The target is a peptidase from Streptococcus, and the sequence used here may be just one of its domains.

Target sequence: MGEIKYDSGQHKQFQDELQKIGDGFDSLITELGNVKTSVSSSLKGEAATALETAIDDLTSKLTKAKTNWHTTKENAKQVEEIIKKADEAAKQAVNKK

The binding site is a long, mostly helical surface, where hydrophobic side chains mix with charged and polar ones. An 87-residue minibinder lays two helices along it.

Starting binder: QSKKKEIKKLKQILKMLKKSEKIFDFISKSLKKLLKILAKSSDSSAWKKIFKKALKIPLKILKKEKKKLKKIIKFVKKLIKKVKKSL

This is the structural model for those sequences.
Amino acid sequence: MGEIKYDSGQHKQFQDELQKIGDGFDSLITELGNVKTSVSSSLKGEAATALETAIDDLTSKLTKAKTNWHTTKENAKQVEEIIKKADEAAKQAVNKK
Amino acid sequence: QSKKKEIKKLKQILKMLKKSEKIFDFISKSLKKLLKILAKSSDSSAWKKIFKKALKIPLKILKKEKKKLKKIIKFVKKLIKKVKKSL
């Protein structure tokens, strides 16, 4: 019963880290786009093609990971609400005597 | 000249790639912090196991894709060396 305990500091840290991860994916994908633009404007030939292809592959994989993260983040919010409800129920169970 | 300008552009690309590597590390660090928060919870319910597994998926992907980024960085460093030797 007392093991389902969640203080306000841990809730805030949990929410902050969920947001930071999403923001991190956005920043990473943007920066890789900037790298690709820089390669396209700065280099020619086979070296430019190889770099652009590798960056595109990386960006594609990370975009899919970002999409999956949004799903994971939404599921985590639902789980946090379940913990809050379980803590409320545990308090009520203790008071039942 | 042209080759000196090319070296400057390649060094700029390298700097941006290293910045991308730091962002990889930031995301991975944040994911590991979430796992640490879950480890502090004494809750042994199935939801903890499911969420812990879900956090490991992006960690695995980031580790794999970071290896690709490191190869790209190494390639750009080789290009810089080749251009410098041709001066």

All structures and binding outcomes described here are computed, not measured. Each design mutates the running best, which at first is the starting binder.

## Design 1: F75M

F75, in the binder's second helix, rests against target A47 and L51. F75M is a predicted regression from the running best. Methionine keeps target L51 but trades A47 for A50, suggesting that a flexible chain covers this patch less well than the ring.

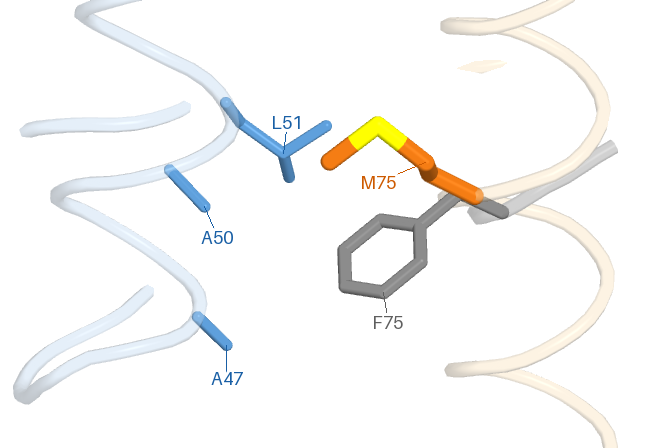
F75M beside target A47, A50 and L51, with the old side chain gray, the new one orange and target residues blue. The close-ups each come from a single predicted structure, whose polar contacts are dashed; the text follows the consensus of the predictions, so the two can differ.

## Design 2: L10V

L10, in the binder's first helix, meets the target loop residue L43. In silico, L10V should lower affinity sharply. Valine only grazes target L43, probably because it is too short to span the gap.

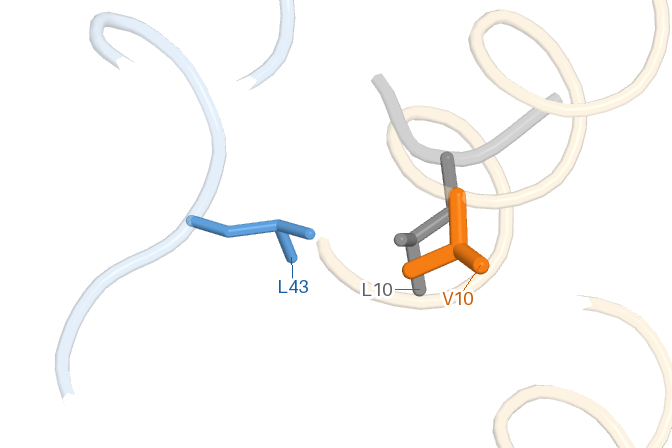
L10V beside target L43.

## Design 3: I23V

First-helix I23 spans target G24, S27, L28 and E31. Introducing I23V is predicted to lower affinity greatly. With one carbon fewer, valine gives up target S27 and E31, so reach appears to matter here.

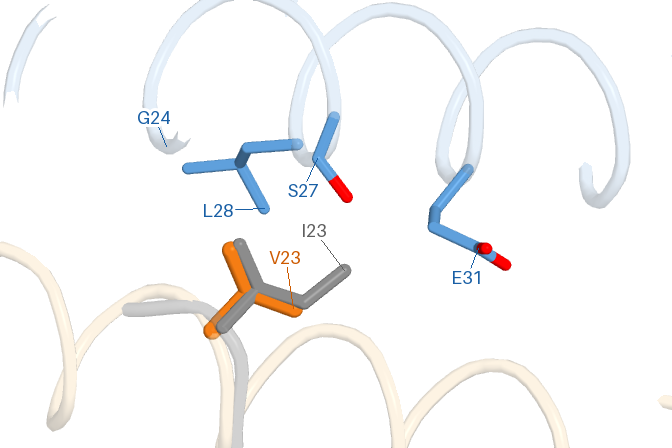
I23V with target G24, S27, L28 and E31.

## Design 4: I72L

Second-helix I72 sits against target A54. The I72L variant is expected to bind far more weakly than the running best. Leucine still touches target A54, so the contacts do not explain the drop, though its different branching may fit less well.

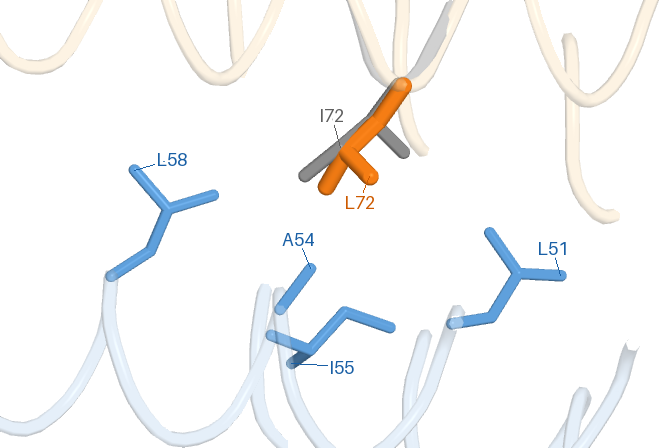
I72L among target L51, A54, I55 and L58.

## Design 5: S30Q

First-helix S30 hydrogen-bonds to target E17 and touches I21. Modelled with S30Q, the binder falls far behind the running best. Glutamine keeps target I21 but loses the hydrogen bond, while binder F26 and I37 lose target K20 and F14, respectively. The amide may be poorly placed to meet the glutamate.

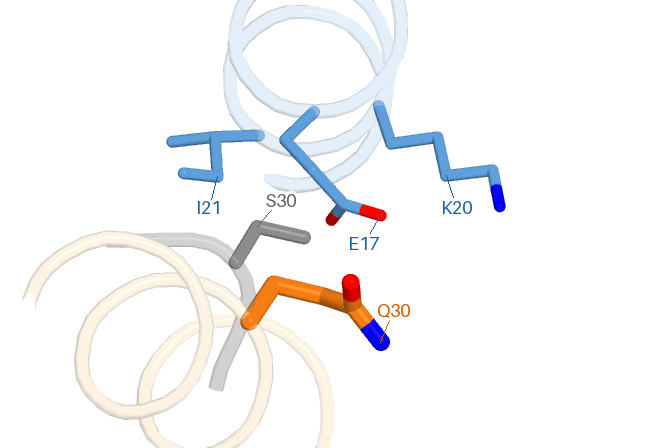
S30Q near target E17, K20 and I21.

## Design 6: I27F

First-helix I27 nestles against target G24, F25 and L28. With I27F in place, the binder is predicted to bind much more loosely. No reliable bound arrangement emerges. A glycine lets a neighbouring helix approach closely, so target G24 may leave little room for a ring.

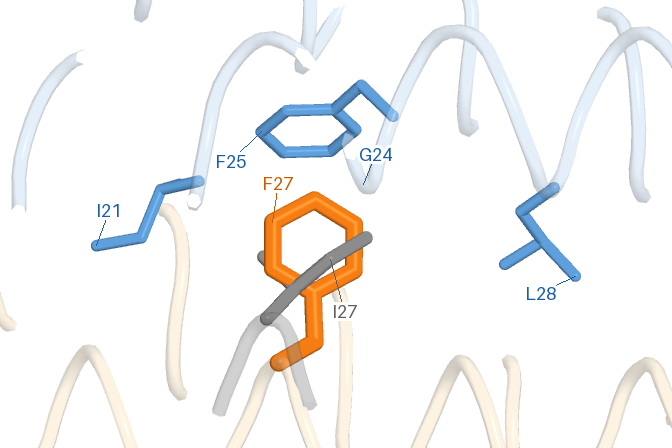
I27F with target I21, G24, F25 and L28.

## Design 7: F75W

This mutation enlarges the binder ring that lies on target A47 and L51. The prediction for F75W is a step back from the running best. Tryptophan retains only target L51, although binder L38 gains target F14. Both replacements at this position lose target A47, which may be why phenylalanine is preferred.

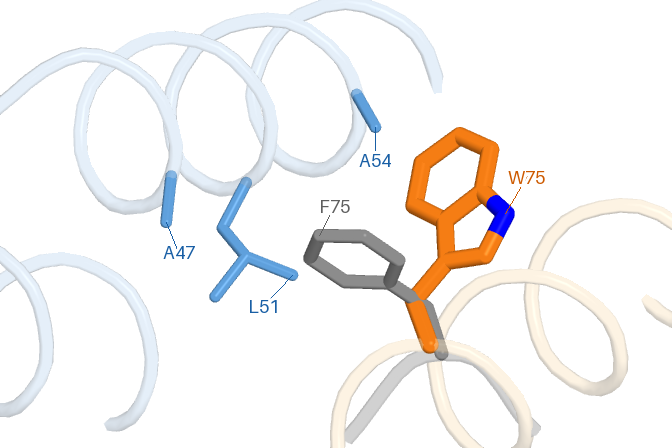
F75W beside target A47, L51 and A54.

## Design 8: F24H

First-helix F24 bridges target L28 and L62. By computation, F24H should reduce affinity substantially. Histidine holds target L28 but loses L62, and its smaller, more polar ring is probably a poor partner for two leucines.

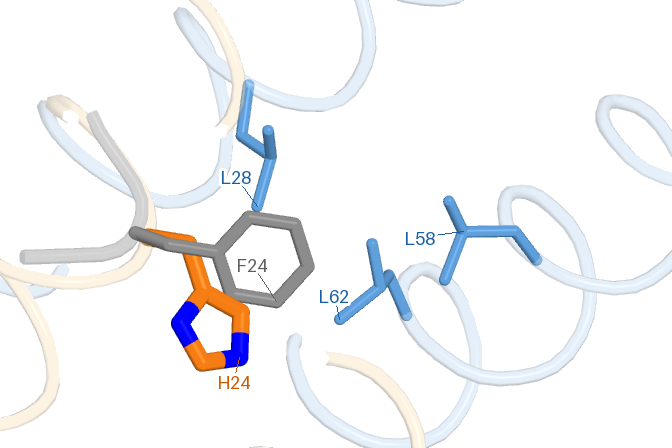
F24H with target L28, L58 and L62.

## Design 9: K19D

First-helix K19 forms a salt bridge with target E31. Introducing K19D cuts predicted affinity steeply. The binder can no longer be placed with confidence, so its new contacts are unknown. Swapping an attractive charge pair for two repelling acids is a plausible cause.

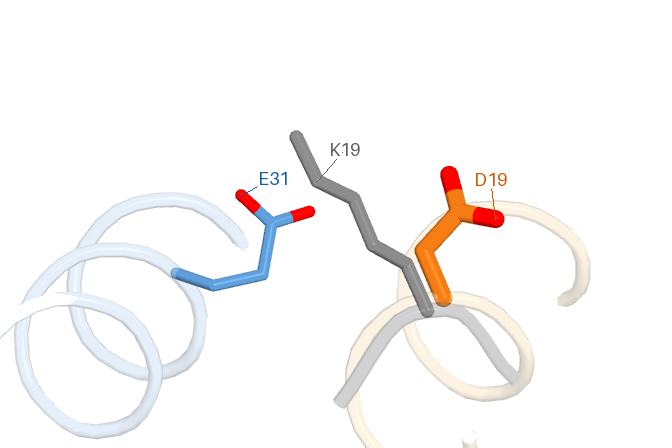
K19D beside target E31.

## Design 10: L34F

First-helix L34 lies among target F14, E17, I21 and W69. The L34F variant is expected to show much weaker binding than the running best. Phenylalanine gains target L18 but loses I21 and W69, and binder S30 loses its hydrogen bond to target E17. The added bulk seems to unsettle the surrounding fit.

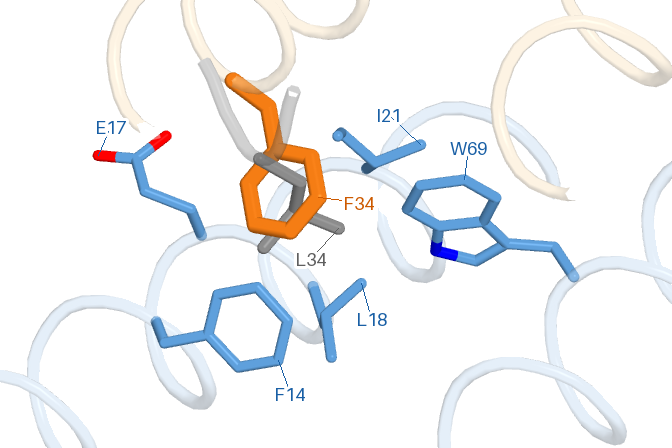
L34F among target F14, E17, L18, I21 and W69.

## Design 11: I37V

First-helix I37 contacts target Q13 and F14. Assessed computationally, I37V underperforms the running best by a wide margin. Valine reaches only target F14, suggesting that isoleucine's extra carbon supplies useful packing against Q13.

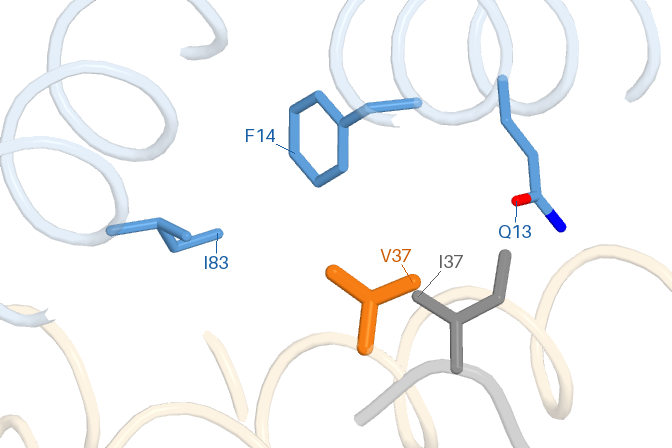
I37V near target Q13, F14 and I83.

## Design 12: I27Y

Tyrosine now replaces the binder isoleucine facing target G24, F25 and L28. Once I27Y is made, predicted binding is far looser. As with phenylalanine, the bound arrangement is uncertain. Together, the two results suggest a space too tight for aromatic side chains.

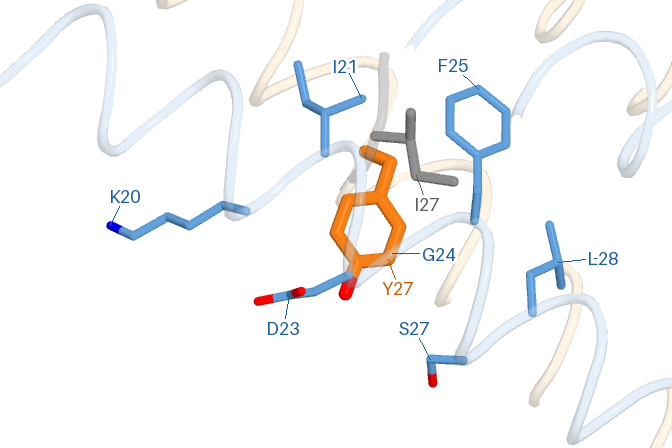
I27Y with nearby target residues, including G24, F25 and L28.

## Design 13: L69M

Second-helix L69 leans on target L58. L69M comes out as a predicted regression from the running best. Methionine keeps the same partner, leaving the result unexplained by contacts, but its more flexible chain may cost more to hold still.

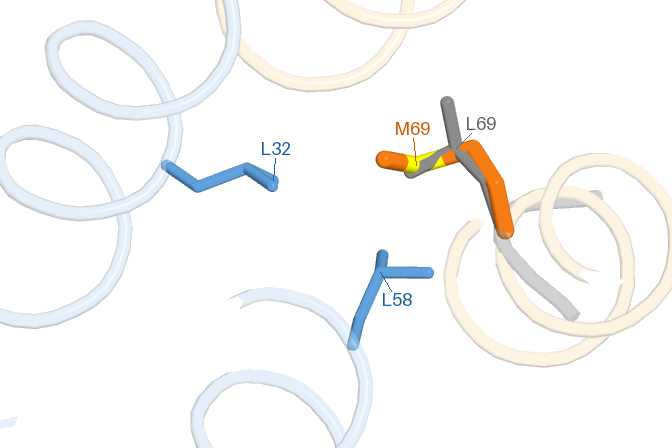
L69M beside target L32 and L58.

## Design 14: I57L

The binder's second-helix I57 has no lasting contact with the target. In silico, I57L should lower affinity. Leucine makes no lasting contact either, so the interface offers no explanation. The starting binder remains the running best.

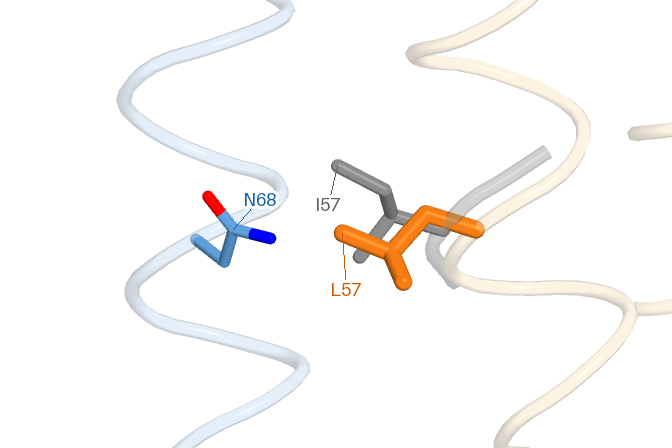
I57L with target N68.

## Design 15: S30H

Histidine replaces the binder serine that hydrogen-bonds to target E17 and touches I21. Introducing S30H raises predicted affinity, and this design becomes the running best.

Histidine preserves the hydrogen bond while lying against target E17, K20 and I21. Binder K33 also no longer sits close to the like charge of target K20. Since glutamine is also larger than serine but loses the bond, the benefit probably comes from adding surface while keeping that polar link.

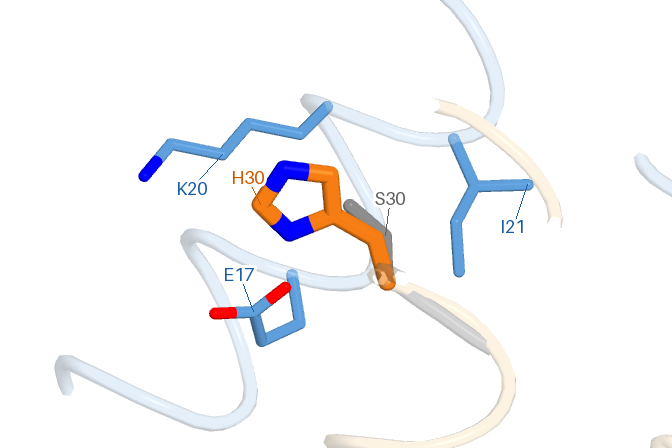
S30H near target E17, K20 and I21.

## Design 16: D43Y

D43, in the loop between the binder's helices, has no steady partner on the target. The D43Y variant is expected to bind more strongly than the running best, and the mutation is carried forward with S30H.

Tyrosine hydrogen-bonds to target E80 and packs against E80 and I83. Elsewhere, binder L34 gains target L18, binder F51 trades target T72 for V79, and binder K33 shows the salt bridge to target E17 also seen at the start. The likely gain is a new foothold, with a hydroxyl suited to the glutamate and a ring suited to the isoleucine.

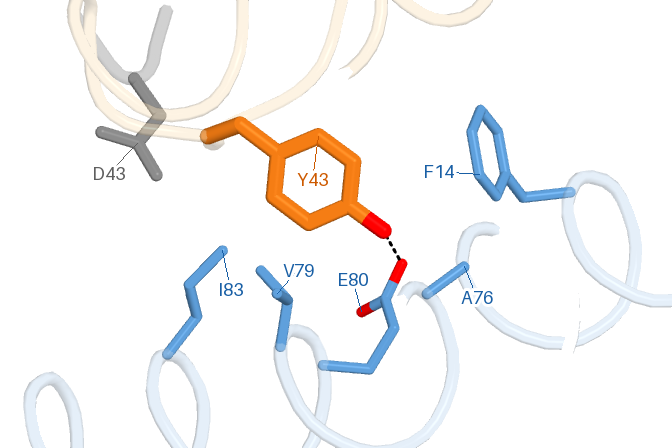
D43Y with target F14, A76, V79, E80 and I83.

## Design 17: W47F

In the running best, second-helix W47 touches target V79. Modelled with W47F, the binder performs about the same, so tryptophan stays. Phenylalanine contacts target F14, V79, E80 and I83, while binder F51 exchanges target V79 for L18. Touching more residues need not improve a prediction, perhaps because the packing is only redistributed.

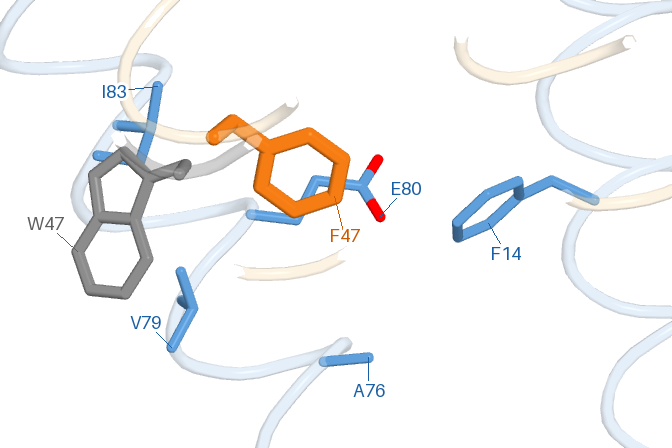
W47F among target F14, A76, V79, E80 and I83.

## Design 18: I23K

Lysine replaces the binder isoleucine spanning target G24, S27, L28 and E31. With I23K in place, the binder is predicted to bind much as before, and the mutation is not kept. Lysine loses target G24 but retains the others and hydrogen-bonds to S27. Unlike valine, it still reaches target S27 and E31, which may explain why it is tolerated.

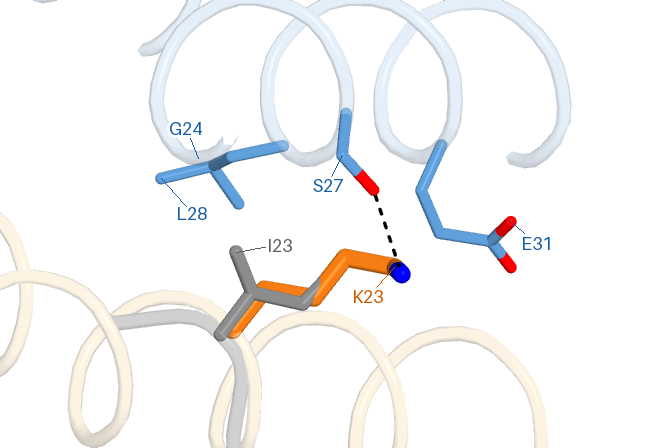
I23K with target G24, S27, L28 and E31.

## Design 19: S42N

S42, in the binder's loop, only brushes target K5, Y6 and Q10. S42N brings essentially no predicted change from the running best and is left out. A backbone hydrogen bond to target Q10 appears, while binder L34 loses target I21. These changes may offset each other.

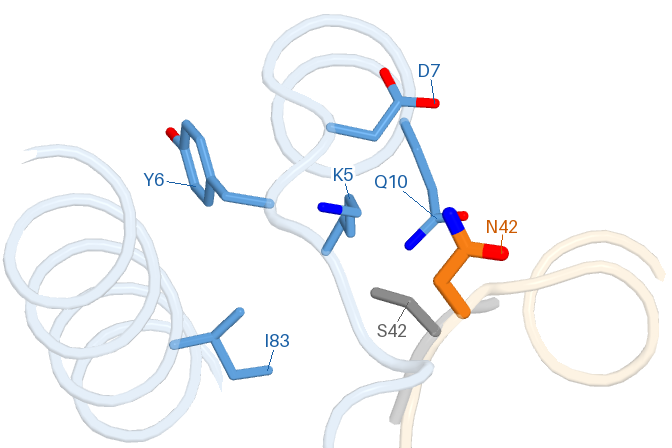
S42N near target K5, Y6, D7 and Q10.

## What the predictions favor

The best design overall is S30H/D43Y. It is predicted to bind far better than the starting binder, with a confidently modelled interface.

Final binder: QSKKKEIKKLKQILKMLKKSEKIFDFISKHLKKLLKILAKSSYSSAWKKIFKKALKIPLKILKKEKKKLKKIIKFVKKLIKKVKKSL

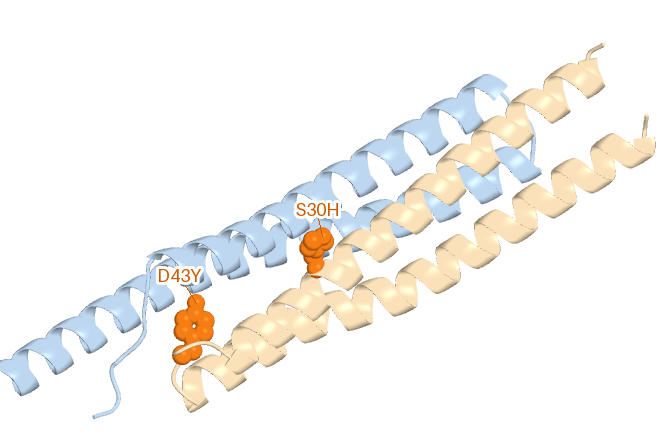
The final complex, with the target pale blue, the binder pale orange and the S30H/D43Y side chains as orange spheres.

The predictions favor a closely fitted hydrophobic face along both binder helices. On the first, L10 reaches target L43, F24 bridges target L28 and L62, I27 fits against target G24, and L34 and I37 meet target F14. On the second, L69, I72 and F75 cover the target stretch from A47 to L58.

Alongside this face, they favor partners for the target's glutamates: a positive charge at binder position 19 for E31, a histidine that both packs and hydrogen-bonds at 30 for E17, and a tyrosine at 43 for E80 and nearby I83. There is some freedom at binder position 23, where isoleucine and lysine both have enough reach, at 47, which accepts tryptophan or phenylalanine, and at 42, which accepts serine or asparagine.

The binder changes they disfavor are shortening positions 10, 23 or 37 to valine, placing aromatic rings at 27 or 34, making 24 more polar, reversing the charge at 19 and losing the hydrogen bond at 30. Even conservative swaps at 57, 69, 72 and 75 lower predicted affinity, so side-chain shape appears to matter as well as hydrophobicity.